Researcher: What surface does this antibody Fv cover on its target, a colicin E3/pyocin S6 family cytotoxin from Actinomycetes?

The target sequence, possibly a single domain, is: MVWSPIPEDCFLRNLRQIYKYGERRWVSEDGKRIYTWDGEHGGEVEVYDKRGRHLGVVHPFSRALIKPAVRGRSIDV

The starting binder is: VH: EVKLQESGPSLVKPSQTLSLTCSVTGDVDPEDPYSWIRQFPGNRLEYMGFVQEGGYAHYNPSLKSRISITRDTSKNQYYLDLNSVTTEDTAVYYCANTDGEYWGQGTTVTVSS VL: DIELTQSPATLSVTPGNSVSISCRASQSVQYSGTVNMLFWYQQKSHESPRLLIKYANQLESGIPSRFSGSGSGTDFTLSINSVETEDLAVYFCQQSDRPPVTFGGGTKLEIK

Predicted complex (target, then binder):
Amino acid sequence: MVWSPIPEDCFLRNLRQIYKYGERRWVSEDGKRIYTWDGEHGGEVEVYDKRGRHLGVVHPFSRALIKPAVRGRSIDV
Amino acid sequence: EVKLQESGPSLVKPSQTLSLTCSVTGDVDPEDPYSWIRQFPGNRLEYMGFVQEGGYAHYNPSLKSRISITRDTSKNQYYLDLNSVTTEDTAVYYCANTDGEYWGQGTTVTVSS
Amino acid sequence: DIELTQSPATLSVTPGNSVSISCRASQSVQYSGTVNMLFWYQQKSHESPRLLIKYANQLESGIPSRFSGSGSGTDFTLSINSVETEDLAVYFCQQSDRPPVTFGGGTKLEIK
Repeated sequence: MVWSPIPEDCFLRNLRQIYKYGERRWVSEDGKRIYTWDGEHGGEVEVYDKRGRHLGVVHPFSRALIKPAVRGRSIDV
Repeated sequence: EVKLQESGPSLVKPSQTLSLTCSVTGDVDPEDPYSWIRQFPGNRLEYMGFVQEGGYAHYNPSLKSRISITRDTSKNQYYLDLNSVTTEDTAVYYCANTDGEYWGQGTTVTVSS
Repeated sequence: DIELTQSPATLSVTPGNSVSISCRASQSVQYSGTVNMLFWYQQKSHESPRLLIKYANQLESGIPSRFSGSGSGTDFTLSINSVETEDLAVYFCQQSDRPPVTFGGGTKLEIK
């Protein structure tokens, strides 16, 4: 499995990065969204709400929602 | 539901700066990126660029030395500045959310002496 | 830049017949092997573009089911089954997989 790096044009590169529970995360300006980068399978930007509930996968350039939320998927906040 | 409205001058002289405003009303998500697109005579569409939260913008390279796209989140307004215009910049200018779900009505800008 | 080539440039159809419009990308617009960042718009005279199809094949809410999209990677098709007179418009494809976002040159659908 090849781990994909964050693309040069990825919107995450312009967001505030934090580190929490041993994981790199990015936070939206209004604090309502948490993003993570999953380098597996060509690279995916996972989106969570401020309570850690999964909201889906977004495109790294356009931010368009490309996969819907997965039921029960969350991260610790 | 979101509504978009372009405003600004309809006539601009060559070498001047074209400045347009997109006003967004309704159930606005401040994280949504917004785009400027123009349509030339003959129907050709050109994506000019978009601005995302935090004010970061992405521009079409064909325009990058002349274009600025900015936002005022408190007013839900998005701005296009295009410097040093020529008659080739005559077009209908649209704003839209980047997903393309909502478009303004468009504003016709003519660049002429 | 990813160039999108549409064909044909113009077509004429009798209402009730079906048509297909092609969009070919100069390189793949499929993100990570799974999602095609390819969109179809309809633009009627004196109107803004209207989103018809998202992600190559997902019908936008409120769009009649006679519209459909297919294809993957570099080759895409917009299909209109049983064309109606109100479908008179120019149709555009657009990609957003790689900057800059680009549009196809358009296909004008005329009603006989």

Modeller: It covers a patch made largely of loops, centred on target His59 to Ile66 and including the aromatic Phe61 and positively charged Arg63. Target Asn14, Arg33, Tyr35 and Gly42 extend the patch. Binder residues carry HC or LC for the heavy or light chain, and numbering is sequential along each chain, without an antibody scheme. All structures and outcomes here are computed, and none is confirmed by measurement.

Researcher: Does HC Tyr56→Asn + LC Pro99→Phe enhance binding?

Modeller: No, it greatly reduces predicted binding. HC Tyr56 originally rests against target Asn14, and LC Pro99 against target Asp9 and Phe61. The variant cannot be placed reliably, so its contacts are unknown. Phenylalanine might crowd a site that suits compact proline, but this step cannot separate the replacements. The start remains the running best.

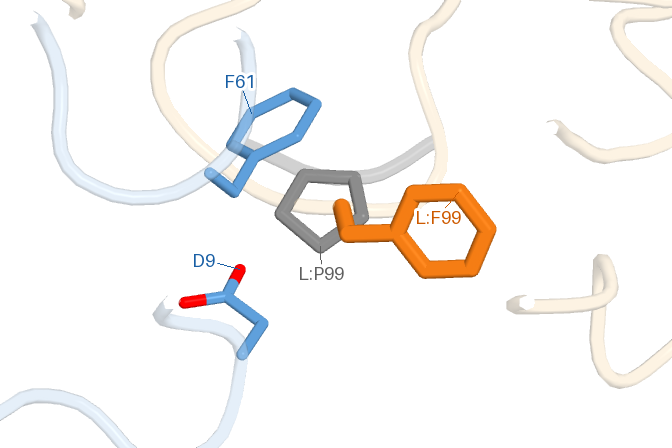
LC Pro99→Phe beside target Asp9 and Phe61, with the old side chain gray, the new one orange and target residues blue. The close-ups each come from a single predicted structure, whose polar contacts are dashed; the description keeps to bonds found in a majority of the models.

Researcher: LC Ser32→Asn + LC Ser96→Met would impair recognition of the target. True?

Modeller: Not true; predicted recognition stays about steady. LC Asn32 keeps serine's contact with target Gly42 and adds a hydrogen bond to the target His41 backbone. LC Met96 presses against target Ser62, which serine only grazes, and the LC Asp97 backbone gains a bond to target His59. These additions bring no clear benefit, and neither replacement is kept.

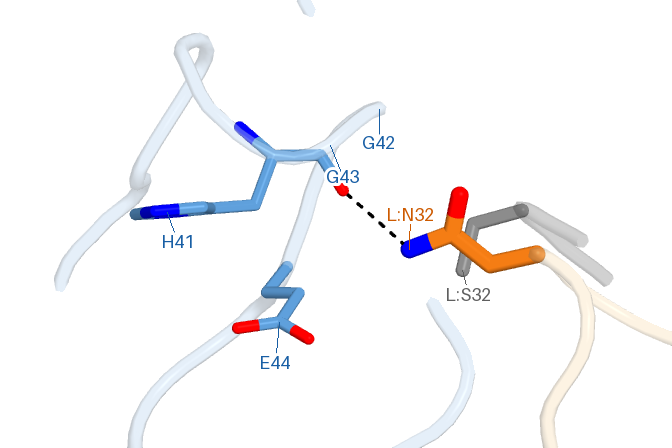
LC Ser32→Asn with target His41, Gly42, Gly43 and Glu44.

Researcher: How is binding affected by HC Tyr56→Arg + LC Val35→Ile?

Modeller: Very negatively, in the prediction. The original side chains meet target Asn14 and Ile66, respectively, and no dependable arrangement emerges for the new ones. Arginine introduces a charge and isoleucine adds bulk, so either could disturb the fit. Both are dropped.

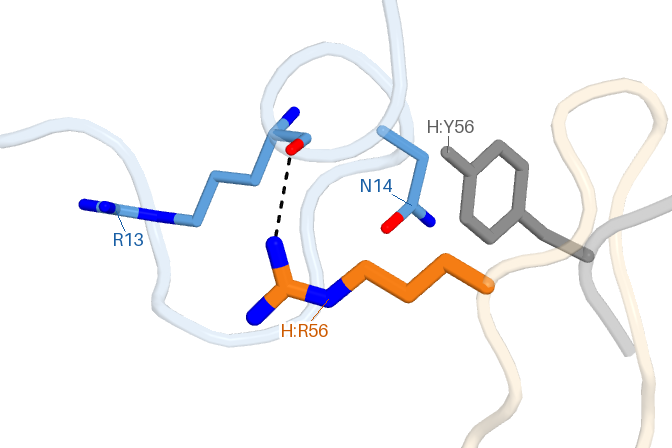
HC Tyr56→Arg with target Arg13 and Asn14.

Researcher: Does HC Gln52→Met + LC Asp97→Leu leave binding intact?

Modeller: No, it severely impairs predicted binding, and the pair is discarded. HC Gln52 lies against target Phe11, while LC Asp97 hydrogen-bonds to target His59. Both become hydrophobic, and leucine's side chain cannot make that bond. This is a plausible cost, though the variant's placement is too uncertain to show it.

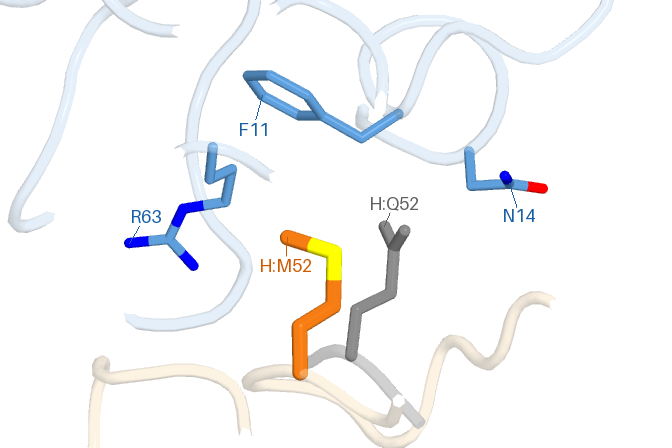
HC Gln52→Met with target Phe11, Asn14 and Arg63.

Researcher: In the computational model, does HC Gln52→Asp + HC Glu53→Thr tighten or loosen the complex?

Modeller: It loosens the modelled complex greatly. In CDR-H2, HC Gln52 meets target Phe11, while HC Glu53 touches target Leu15 and Ser28, bonds to the Glu29 backbone and forms a salt bridge with Arg63. Short, neutral threonine cannot supply that bridge, but aspartate may also hurt, and there is no trustworthy new structure to consult. Neither is retained.

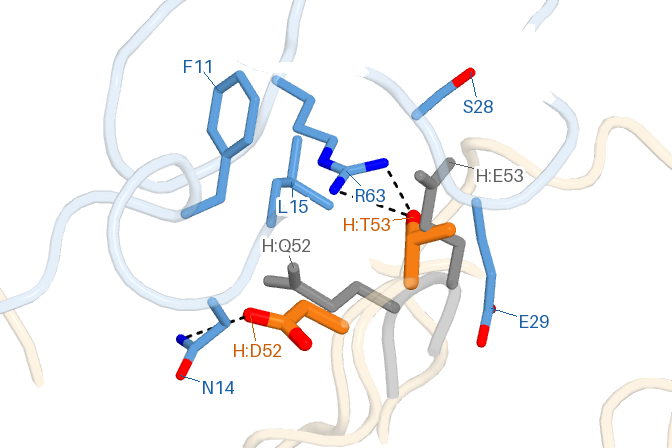
HC Gln52→Asp + HC Glu53→Thr with target Phe11, Leu15, Ser28, Glu29 and Arg63.

Researcher: Does LC Tyr31→His + LC Pro99→Asn leave binding unchanged?

Modeller: No, predicted binding goes down, so the start still stands. LC Tyr31, in CDR-L1, spans target His59, Pro60 and Ile66 and hydrogen-bonds to the Gly43 backbone. Histidine may lack that reach, while asparagine gives up the proline ring lying against target Asp9 and Phe61. The new contacts are unresolved, so either explanation remains possible.

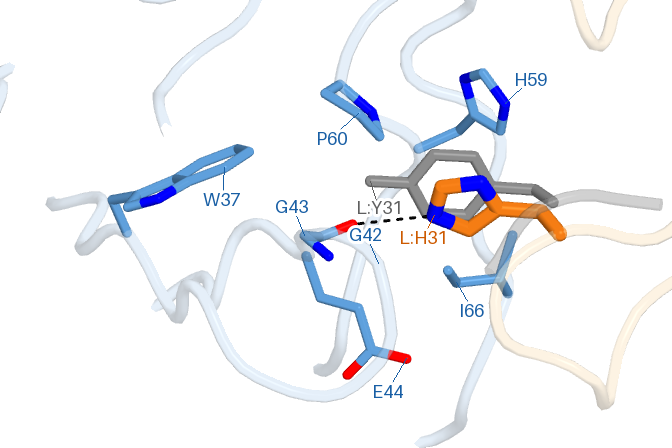
LC Tyr31→His with target Gly43, His59, Pro60 and Ile66.

Researcher: Does LC Ser96→Ile + LC Asp97→Asn enhance binding?

Modeller: Yes, it enhances predicted binding, and this becomes the running best. In CDR-L3, LC Ile96 settles against target Ser62, which serine hardly reaches. LC Asn97 preserves the hydrogen bond to target His59 and adds another through its own backbone. Fuller packing beside a neutral polar group may explain the gain, but the credit belongs to the pair.

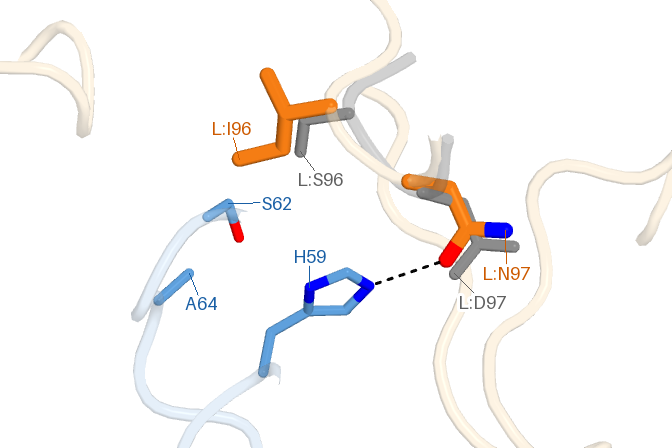
LC Ser96→Ile + LC Asp97→Asn with target His59, Ser62 and Ala64.

Researcher: HC Pro33→Leu would impair recognition. True?

Modeller: Not true; recognition is predicted to improve greatly, and leucine joins the running best. Proline in CDR-H1 only skims target Ser62 and Arg63, whereas leucine packs against Arg63. Nearby, HC Glu31 gains a salt bridge to target Arg63 and a hydrogen bond to Tyr35, and no longer sits close to the like-charged target Asp30. Leucine's reach and freer backbone probably help this loop settle.

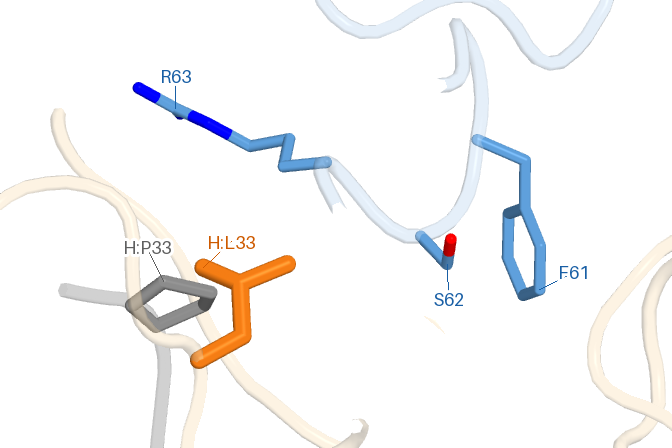
HC Pro33→Leu with target Phe61, Ser62 and Arg63.

Researcher: How is binding affected by LC Ile96→Val + LC Arg98→Ser?

Modeller: Negatively, with a large predicted loss, so neither stays. Valine still meets target Ser62. Arginine brushes target Asp9 and Phe61, and serine only Phe61. Elsewhere, HC Glu31 loses its bond to target Tyr35 and CDR-L1 loses packing against target Gly42 and Gly43, although LC Tyr55 gains contact with Ala64. The smaller side chains may shift the binder's seating; the local contacts alone do not explain so large a drop.

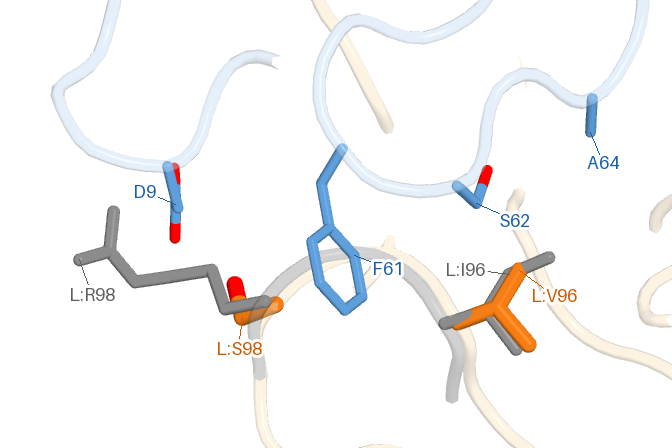
LC Ile96→Val + LC Arg98→Ser with target Asp9, Phe61, Ser62 and Ala64.

Researcher: Does LC Pro99→Ala leave binding intact?

Modeller: No, it impairs predicted binding. Alanine keeps the contact with target Phe61 but loses Asp9. Proline probably contributes both packing and loop shape, which also fits the losses in the pairs containing phenylalanine or asparagine here. Proline stays.

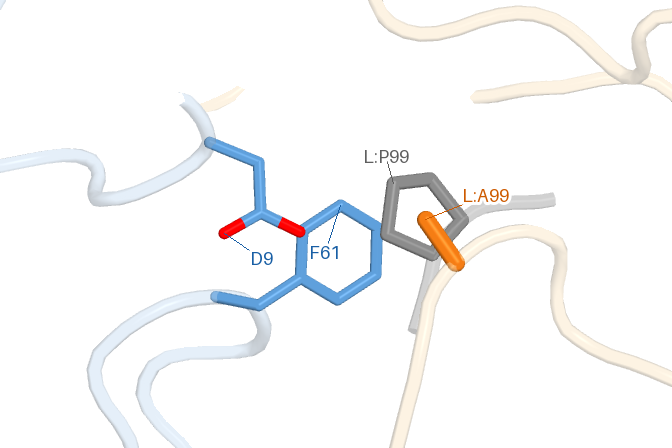
LC Pro99→Ala with target Asp9 and Phe61.

Researcher: Does HC Glu31→Val + HC Gln52→Ser tighten or loosen the modelled complex?

Modeller: It loosens it greatly in the prediction, and both are set aside. Valine still touches target Arg33 but lacks glutamate's salt bridges to Arg33 and Arg63 and its bond to Tyr35. HC Gln52 now only grazes target Phe11, Asn14 and Arg63, and serine retains just the last. Lost polar contacts are a reasonable explanation, though neither replacement is isolated.

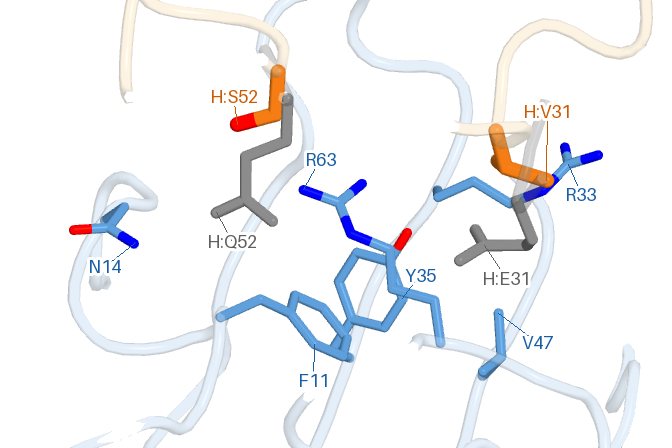
HC Glu31→Val + HC Gln52→Ser with target Phe11, Asn14, Arg33, Tyr35 and Arg63.

Researcher: Does LC Asn97→Leu leave binding unchanged?

Modeller: No, predicted binding falls sharply, so asparagine remains. Leucine is of broadly similar size, but its side chain cannot hydrogen-bond to target His59, and the variant has no reliable docked position. Together with the earlier pair containing leucine here, this suggests the site needs a polar group.

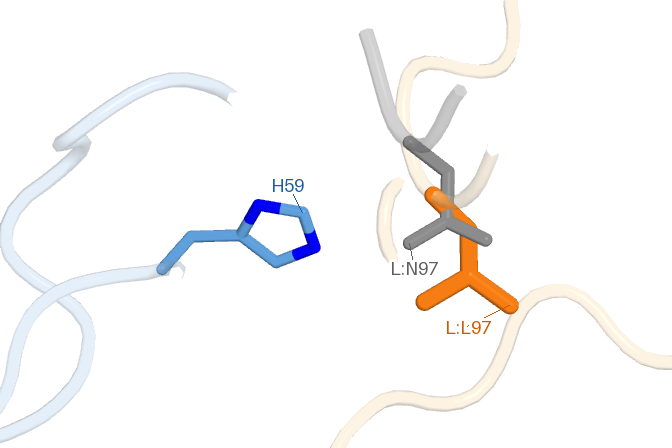
LC Asn97→Leu with target His59.

Researcher: Does HC Glu31→Lys enhance binding?

Modeller: No, predicted binding is essentially unaltered, and lysine is not adopted. It gives up the salt bridges to target Arg33 and Arg63, yet still lies against Arg33 and bonds to Arg63 through its own backbone. HC Glu53 takes over the bond to target Tyr35, and HC Gln52 gains one to the target Phe61 backbone. This rearrangement may compensate, so a negative charge here appears dispensable.

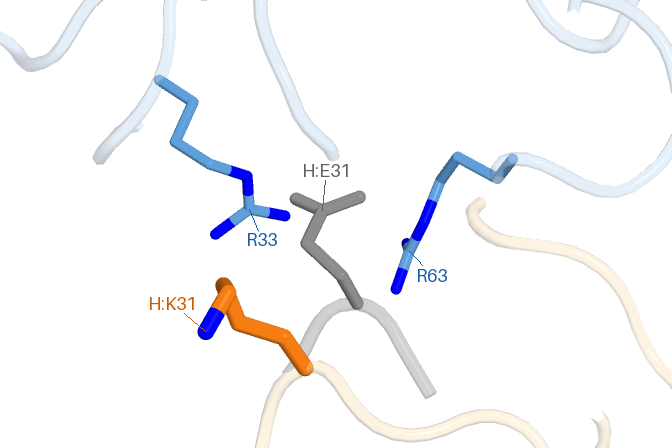
HC Glu31→Lys with target Arg33 and Arg63, the old binder laid onto the new pose.

Researcher: HC Tyr56→Asn + HC Asp99→Thr would impair recognition. True?

Modeller: Not true; predicted recognition improves, and both enter the running best. HC Asn56 keeps tyrosine's contact with target Asn14 and adds a hydrogen bond, as two amides readily can. In CDR-H3, HC Thr99 meets target Ala64 as aspartate does, but without a charge beside that nonpolar residue. Either could help. The result also casts suspicion on LC Pro99→Phe in the first step, although the surrounding design differs.

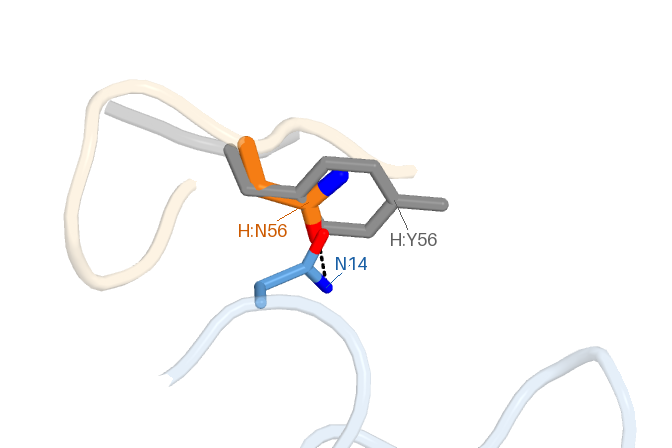
HC Tyr56→Asn with target Asn14.

Researcher: How is binding affected by HC Phe50→His + LC Asn97→Ser?

Modeller: Negatively, according to the prediction, so neither is carried forward. Histidine keeps the packing against target Phe61 and adds a bond to its backbone. Serine retains the backbone bond to target His59 but loses the side-chain one. Among other shifts, LC Ile96 loses its packing against target Ser62, and HC Glu31 its bond to Tyr35. Serine may be too short, though histidine could share the cost.

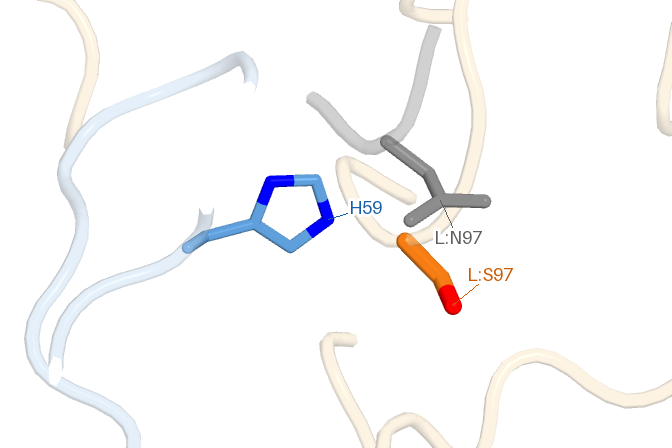
LC Asn97→Ser with target His59.

Researcher: Which design is best overall?

Modeller: The one carrying HC Pro33→Leu + HC Tyr56→Asn + HC Asp99→Thr + LC Ser96→Ile + LC Asp97→Asn. It is predicted to bind far better than the start, with a confidently modelled interface.

Its sequence is: VH: EVKLQESGPSLVKPSQTLSLTCSVTGDVDPEDLYSWIRQFPGNRLEYMGFVQEGGNAHYNPSLKSRISITRDTSKNQYYLDLNSVTTEDTAVYYCANTTGEYWGQGTTVTVSS VL: DIELTQSPATLSVTPGNSVSISCRASQSVQYSGTVNMLFWYQQKSHESPRLLIKYANQLESGIPSRFSGSGSGTDFTLSINSVETEDLAVYFCQQINRPPVTFGGGTKLEIK

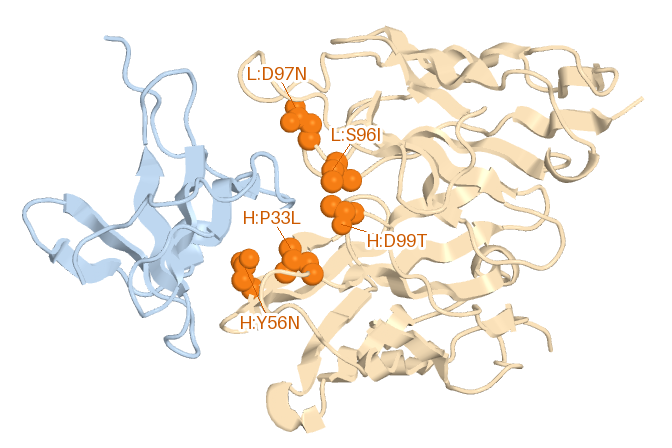
The whole final complex, with the target pale blue, the binder pale orange and side chains differing from the start as orange spheres.

Researcher: What does this target want from a binder?

Modeller: The predictions favor close packing and well-placed polar groups along target His59 to Ile66. Single replacements give the clearest support for hydrophobic HC Leu33 against target Arg63, hydrogen-bonding LC Asn97 at His59, and rigid LC Pro99 against Asp9 and Phe61. Paired replacements support bulky LC Ile96 at target Ser62, the HC Asn56 amide at Asn14, and neutral HC Thr99 at Ala64.

More tentatively, they favor keeping aromatic LC Tyr31 and HC Phe50, polar HC Gln52, acidic HC Glu53 and basic LC Arg98, each changed only in pairs that fare worse. HC position 31 accepts a long side chain of either charge. The predictions argue against leucine at LC position 97, against replacing LC Pro99, and against assuming that an extra hydrogen bond alone makes a better design.